Mutating an antibody Fv against Gp29

The target was Gp29, with the sequence: MNPEIIDNINKPSHYQGANGLEAIDVVHNFVGNLFGASAFFWGNAIKYMLRFQKKNGLEDLKKARKNLDWLIEEMEHE

The starting Fv, its heavy chain (HC) and light chain (LC) each numbered sequentially, was: VH: EVQLQESGAELMKPGASVKISCKATGYSVYDHEMEWIKQRPGHSLEWIGEIRLSYRTIYYNEKVKGKVTFTADASSNTAYMQLSSLTSEDSAVYYCARPMSKRGYWGQGTTLTVSS VL: DIELTQSPATLSVTPGDSVSLSCRASQSVGMMGHWYQQKSHESPRLLIKYISTRVSGIPSRFSGSGSGTDFTLSINSVETEDFGVYFCQQQTPDSTTFGGGTKLDIK

Predicted structure:
Amino acid sequence: MNPEIIDNINKPSHYQGANGLEAIDVVHNFVGNLFGASAFFWGNAIKYMLRFQKKNGLEDLKKARKNLDWLIEEMEHE
Amino acid sequence: EVQLQESGAELMKPGASVKISCKATGYSVYDHEMEWIKQRPGHSLEWIGEIRLSYRTIYYNEKVKGKVTFTADASSNTAYMQLSSLTSEDSAVYYCARPMSKRGYWGQGTTLTVSS
Amino acid sequence: DIELTQSPATLSVTPGDSVSLSCRASQSVGMMGHWYQQKSHESPRLLIKYISTRVSGIPSRFSGSGSGTDFTLSINSVETEDFGVYFCQQQTPDSTTFGGGTKLDIK
């Protein structure tokens, strides 16, 4: 039997998915043409949505909403 | 063009309450956060909190808990900040702002003087 | 709360000098470090947002650089209208705070 080693420093469990997909993989795969602050806000919003059940619950949902609002503000400017 | 117009200067006695208004033009206060910032003479800027009607959310800096009440009226497009139980520590300029939108939008500031 | 420490507290310079103003954060603010200018009796004016993004209408002599833990406002060839106080700000989902300010004075 070969139990899987949990790396809580370099691969925190709150960013690990059930099938080995990490939050950063989701962000990287779907960021598209976003860049700069917009990519930062989008990536943060996704990160908080993916981790909230394993970490800060409702607070992470509020952080996701805040980052989404910042992204929307950037998209409404010039 | 977005503009924020605050109510005029206030001279108040300790223990009183005051309500400062901030009328917005060029956008709806219903759909965007309004932030409030305090600046005592010779001091830095201090974030007081924010209100957003569309989310029914109000956030206060923990340091002003119980001192400050935010309200806003979508029909007049005006935000309000009420300060209660005034002391000399409340003497400051108070700004309403949308500080991060485009180039940043700030009211002209409301000077509050609390003296016995 | 994330504490912002500005240095120096005061800079005395002659027009034409180039200066750097520092802001150190007690923990990383990511890209959410911003710079304001405030002249006497005026509202703050946003110069730089997101560490290095110059706001539209701000002269190119102003630039931002650095990281979420240590970010810098640079003014290349200070002009007479640049004297005043400069504040850094952080805005994260957890808190919003301002630094103590750097006064830019004429020598």

All structures and outcomes here come from computed predictions, and no affinity was measured.

The first mutant combined E to V at HC position 33 with Y to F at HC position 55, and its predicted binding was far worse than that of the starting design. In CDR-H1, E33 had formed a salt bridge with target K66, although it also lay near the like-charged D69. In CDR-H2, Y55 had rested against target R65 and D69 and hydrogen-bonded to D69. The mutant could not be placed reliably on the target. Losing the charge or the hydroxyl might have been responsible, but the pair could not be separated. The starting design remained the incumbent, the best so far.

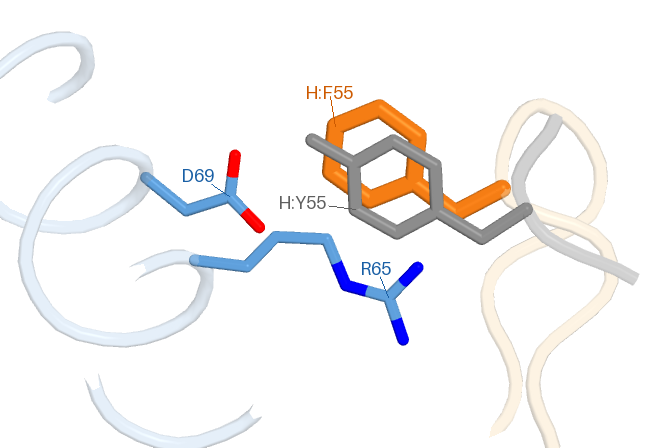
HC Y55F laid onto the earlier pose beside target R65 and D69, with the old side chain gray, the new one orange and target residues blue. Only one of the repeated predictions is pictured each time, with dashes for its possible hydrogen bonds; some don't hold up in repeat predictions, and the text doesn't count them.

Given P to W at LC position 93, the model expected improved binding. This CDR-L3 proline had touched target K63 and W70, whereas tryptophan lay against E59, K62, K63 and K66. Lysines have long hydrocarbon stems beneath their charges, and a broad indole ring probably covered them well. HC K102 also gained contact with target E78, while LC D94 lost its salt bridge to K63. This mutant became the incumbent.

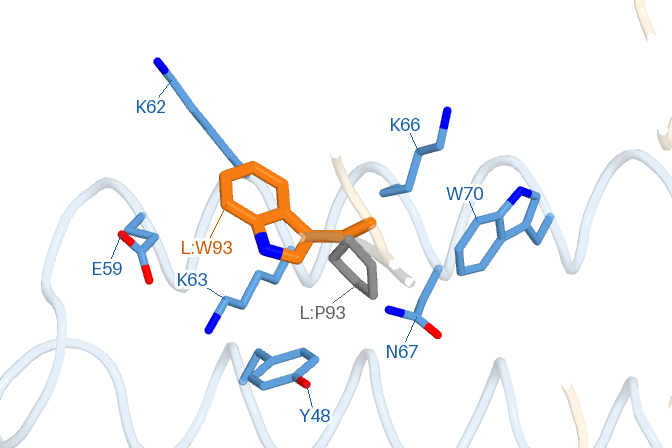
LC P93W among target E59, K62, K63, K66 and W70.

Next to the incumbent, the mutant with S to T at HC position 28 was predicted to bind about equally well. Neither side chain at this CDR-H1 site made lasting contact with the target, so the added methyl group had little to act on. HC K102 lost its contact with target E78 at no evident cost. The mutation was not kept.

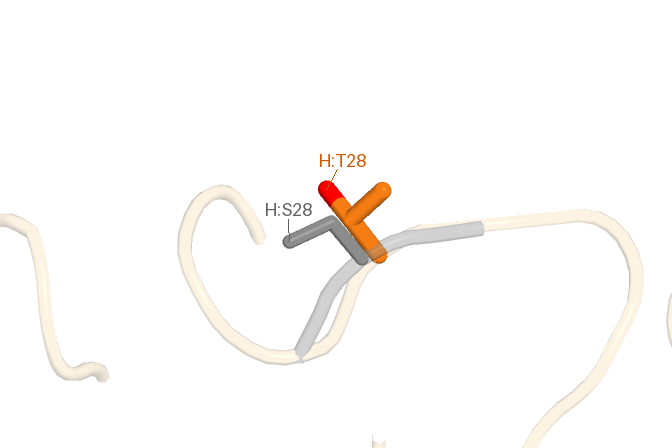
HC S28T, with no target residue close enough to draw.

For G to E at LC position 30, the computed result was better binding. Glycine had made no steady contact from this CDR-L1 site, but glutamate reached target F40. No salt bridge appeared, so the gain plausibly came from its methylene groups lying against the ring. The mutation was carried forward.

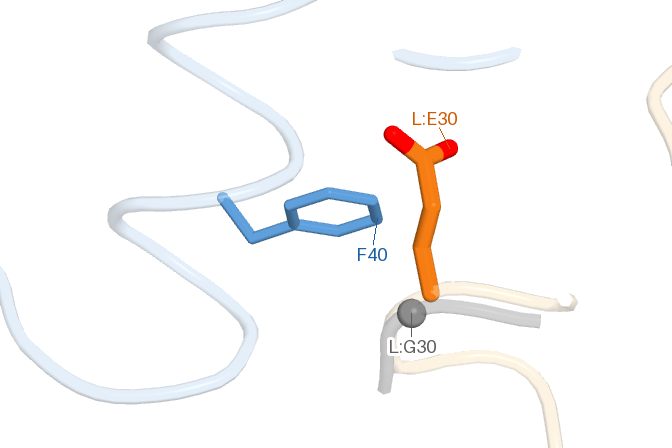
LC G30E beside target F40.

Given Y to N at HC position 55, expected binding was essentially unaltered. Asparagine kept the contact with target R65 and the hydrogen bond to D69. It no longer lay against D69, but HC R52 took up that packing, and HC E33 ceased to sit close to the aspartate. A small polar side chain could apparently replace the ring here. The incumbent kept its tyrosine.

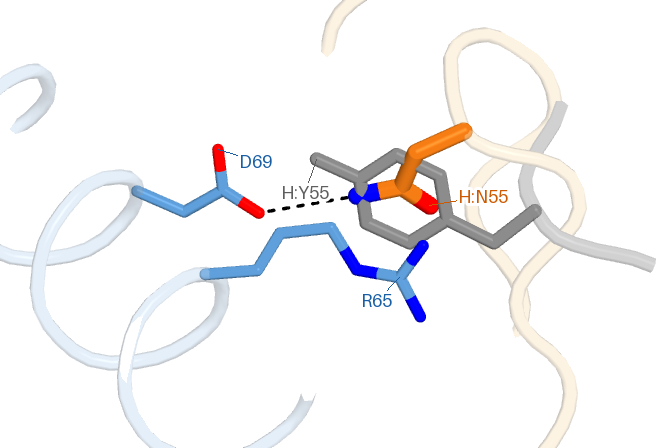
HC Y55N with target R65 and D69.

Compared with the incumbent, the mutant with Y to G at LC position 50 was predicted to bind far worse. This CDR-L2 tyrosine had covered target A37, F41 and E74 and hydrogen-bonded to E74. With glycine, no dependable arrangement of the complex emerged. Deleting the side chain presumably left that helical surface uncovered, and may also have loosened the loop. Tyrosine stayed.

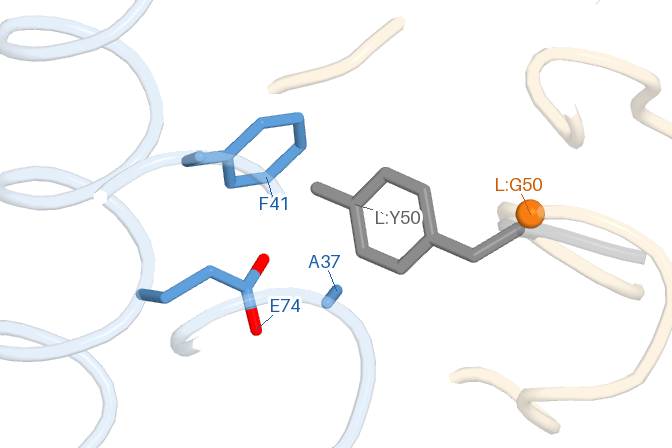
LC Y50G laid onto the earlier pose, with target A37, F41 and E74.

With R to Q at HC position 52, modelled binding worsened. The CDR-H2 arginine had formed a salt bridge with target D69, while glutamine made no sustained contact. Being shorter and neutral, it probably lacked both the reach and the attraction needed to hold the aspartate. The mutation was dropped.

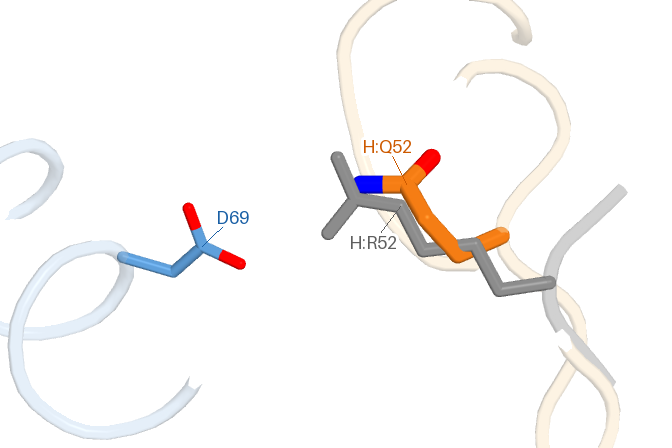
HC R52Q near target D69.

Given M to F at LC position 32, the model expected greatly diminished binding. In the starting complex, this CDR-L1 methionine had nestled against target F40, F41 and W70. The mutant yielded no trustworthy binding geometry, so the cause could only be inferred. A flexible methionine can bend to fit among aromatic rings, where a rigid phenyl group may clash. The incumbent stood.

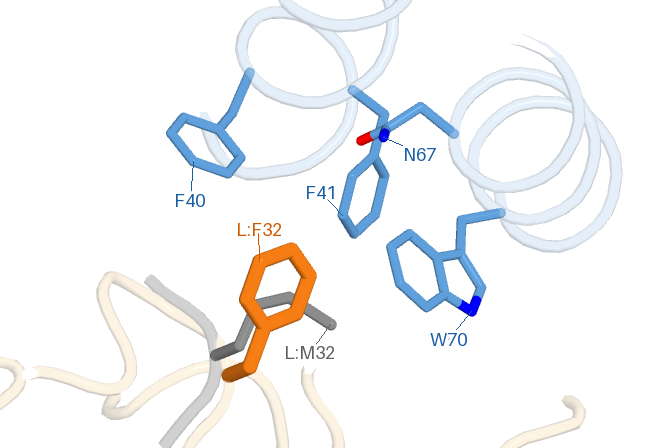
LC M32F with target F40, F41, N67 and W70.

Against the incumbent, the mutant with Y to L at LC position 50 was predicted to bind worse. Leucine still touched target A37 and F41 but lost both the packing and the hydrogen bond with E74. In CDR-H3, HC M100 gained contact with target W70 and HC K102 with E73 and E74, while HC S101 lost its hydrogen bond to E73. Hydrophobicity alone seemed insufficient at position 50, and leucine was not adopted.

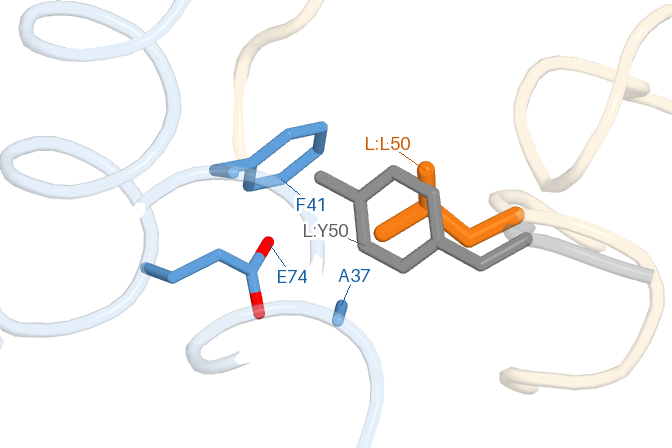
LC Y50L with target A37, F41 and E74.

For M to F at LC position 31, the prediction was weaker binding. Both side chains met target G36, A37 and F40 from CDR-L1, so the contacts did not explain the decline. A bulky ring may have fitted this surface less comfortably. Methionine remained.

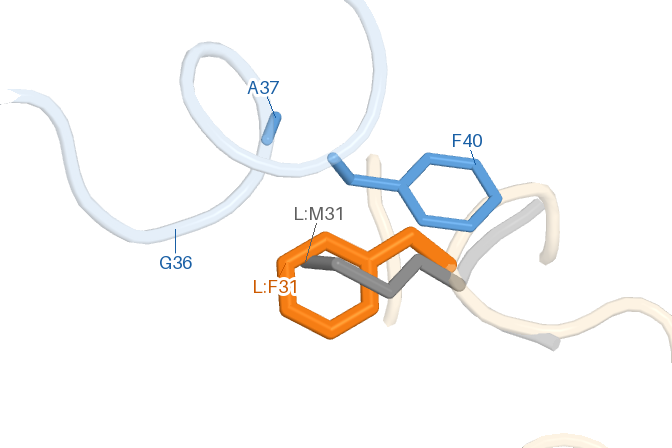
LC M31F against target G36, A37 and F40.

Given Y to S at LC position 50, expected binding was diminished. Serine only grazed target A37 and F41 and did not engage E74, and HC S101 lost its hydrogen bond to target E73. A hydroxyl on so short a side chain apparently could not stand in for tyrosine. The mutant was set aside.

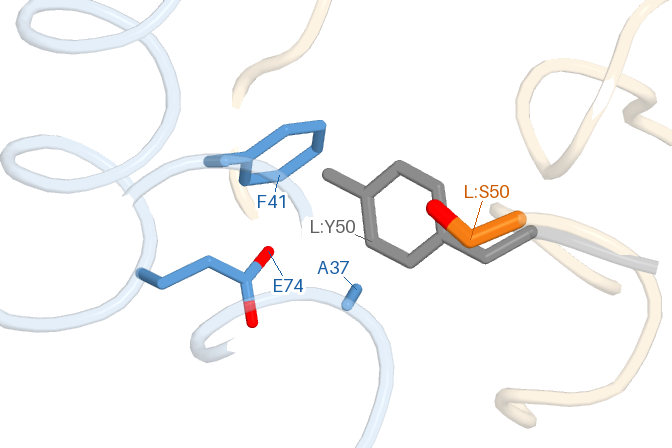
LC Y50S with target A37, F41 and E74.

Beside the incumbent, the mutant with E to Q at LC position 30 was predicted to bind about as well. Glutamine leaned on target F40 just as glutamate had. Since the two have nearly the same shape, this supported the idea that packing mattered here more than charge. Glutamate was retained.

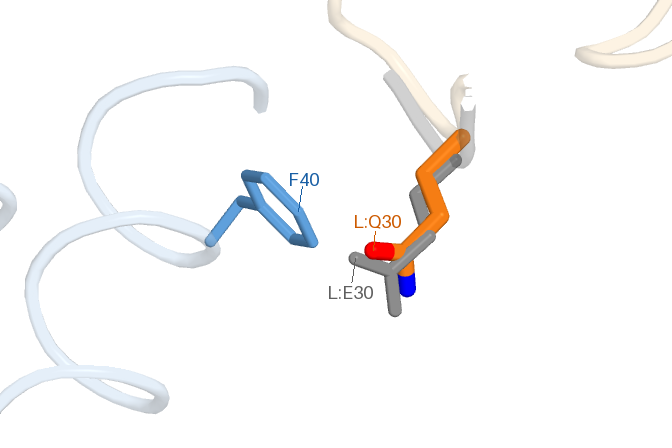
LC E30Q beside target F40.

With Y to F at LC position 50, computed binding held roughly steady. Phenylalanine lost the hydrogen bond to target E74 but still covered A37, F41 and E74. HC M100 gained contact with target W70, and HC S101 lost its hydrogen bond to E73. Alongside the glycine, leucine and serine mutants, this suggested that the aromatic ring was the important feature and the hydroxyl dispensable. The incumbent was unchanged.

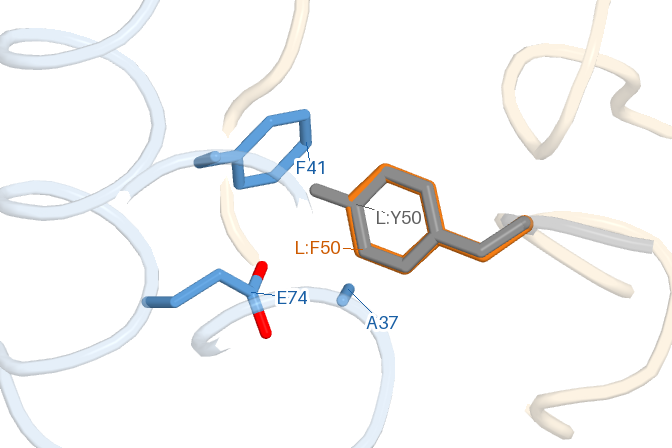
LC Y50F with target A37, F41 and E74.

Given P to L at HC position 99 together with M to I at LC position 31, the model expected improved binding. Position 99, in CDR-H3, had no steady target contact before or after. Isoleucine at LC 31 kept target A37 and F40 and exchanged G36 for F41. HC K102 gained packing on target E74 and a hydrogen bond to its backbone, while HC S101 lost its bond to E73. A snugger hydrophobic fit, a relaxed CDR-H3, or both could have helped, since neither mutation was tested alone. Both passed into the new incumbent.

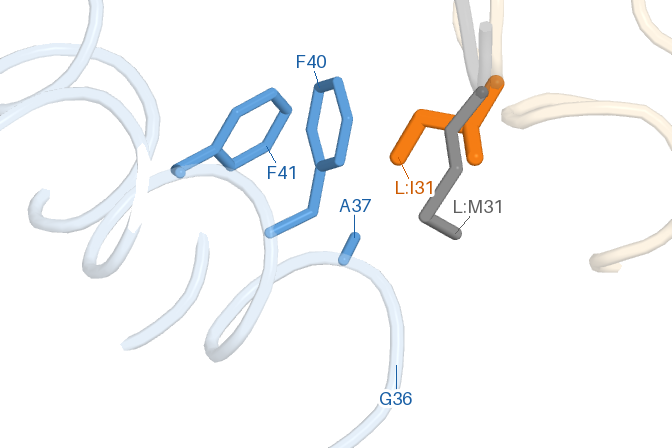
LC M31I with target G36, A37, F40 and F41.

Relative to that incumbent, the mutant with R to Y at HC position 52 was predicted to bind worse. Tyrosine merely brushed target D69, where arginine had made a salt bridge. HC E33 no longer sat near the like-charged D69, but any relief was insufficient. As with glutamine, the missing positive charge was the likely cause, and arginine stayed.

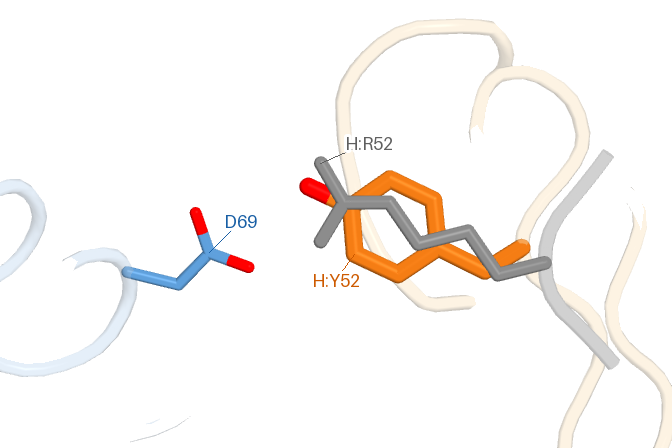
HC R52Y near target D69.

For S to T at HC position 28 combined with Q to R at LC position 91, modelled binding was about the same. Position 28 again stayed clear of the target. In CDR-L3, Q91 had no steady contact in the incumbent, whereas arginine reached target W70 but brought its positive charge near K66. HC R103 gained a salt bridge with target E78, and LC I31 lost contact with F41. Gains and costs may have cancelled, and neither mutation was kept.

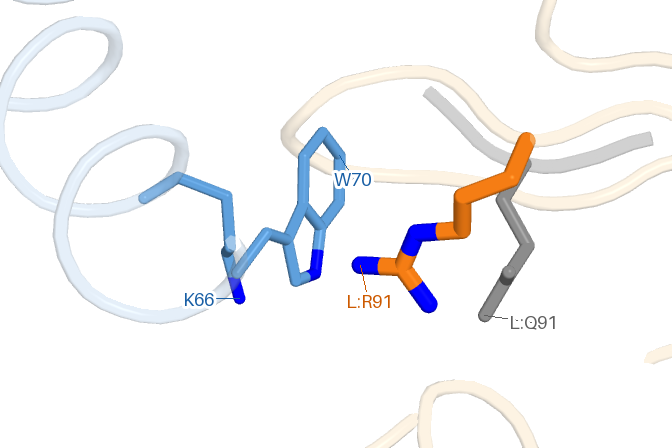
LC Q91R with target K66 and W70.

Given S to T at LC position 52, expected binding was practically unaltered. Neither residue at this CDR-L2 position engaged the target consistently, as suited so mild an effect. Serine was retained.

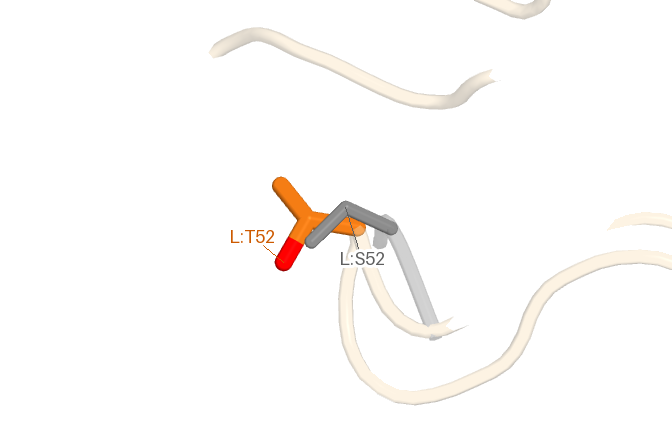
LC S52T, with no target residue near enough to draw.

The best design overall carried HC P99L with LC G30E, M31I and P93W. It was predicted to bind far better than the starting Fv, with moderate confidence in the modelled interface. Its sequence was: VH: EVQLQESGAELMKPGASVKISCKATGYSVYDHEMEWIKQRPGHSLEWIGEIRLSYRTIYYNEKVKGKVTFTADASSNTAYMQLSSLTSEDSAVYYCARLMSKRGYWGQGTTLTVSS VL: DIELTQSPATLSVTPGDSVSLSCRASQSVEIMGHWYQQKSHESPRLLIKYISTRVSGIPSRFSGSGSGTDFTLSINSVETEDFGVYFCQQQTWDSTTFGGGTKLDIK

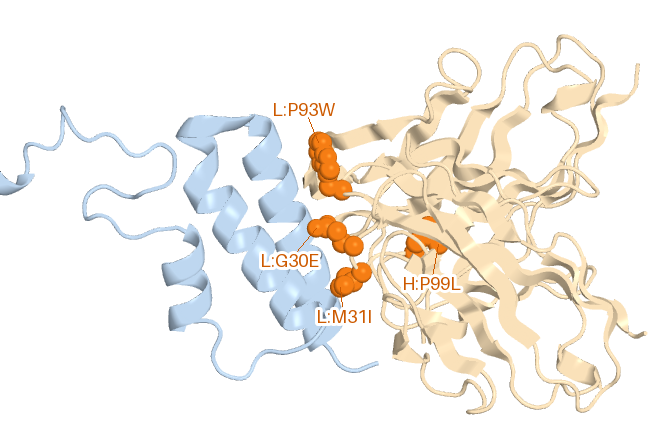
The final complex, with the target pale blue, the binder pale orange and the side chains that differ from the start as orange spheres.

The predictions favored a light chain that covered the target's helical patch of A37, F40, F41 and W70. That meant an aromatic ring at LC 50, methionine at LC 32, and glutamate or glutamine at LC 30 to reach F40. Isoleucine at LC 31 was favored as tested, together with leucine at HC 99. Tryptophan at LC 93 extended the coverage over target E59, K62, K63 and K66.

On the heavy chain, the predictions favored complementary polar groups: arginine at HC 52 for target D69, and tyrosine or asparagine at HC 55 to hydrogen-bond to the same residue. The final model also paired HC E33 and E50 with target K66, HC R98 with E73 and LC K49 with E74, though none of these was tested on its own. The changes to avoid, by prediction, were loss of the ring at LC 50, phenylalanine at LC 31 or 32, neutral replacements at HC 52, and the combination of valine at HC 33 with phenylalanine at HC 55.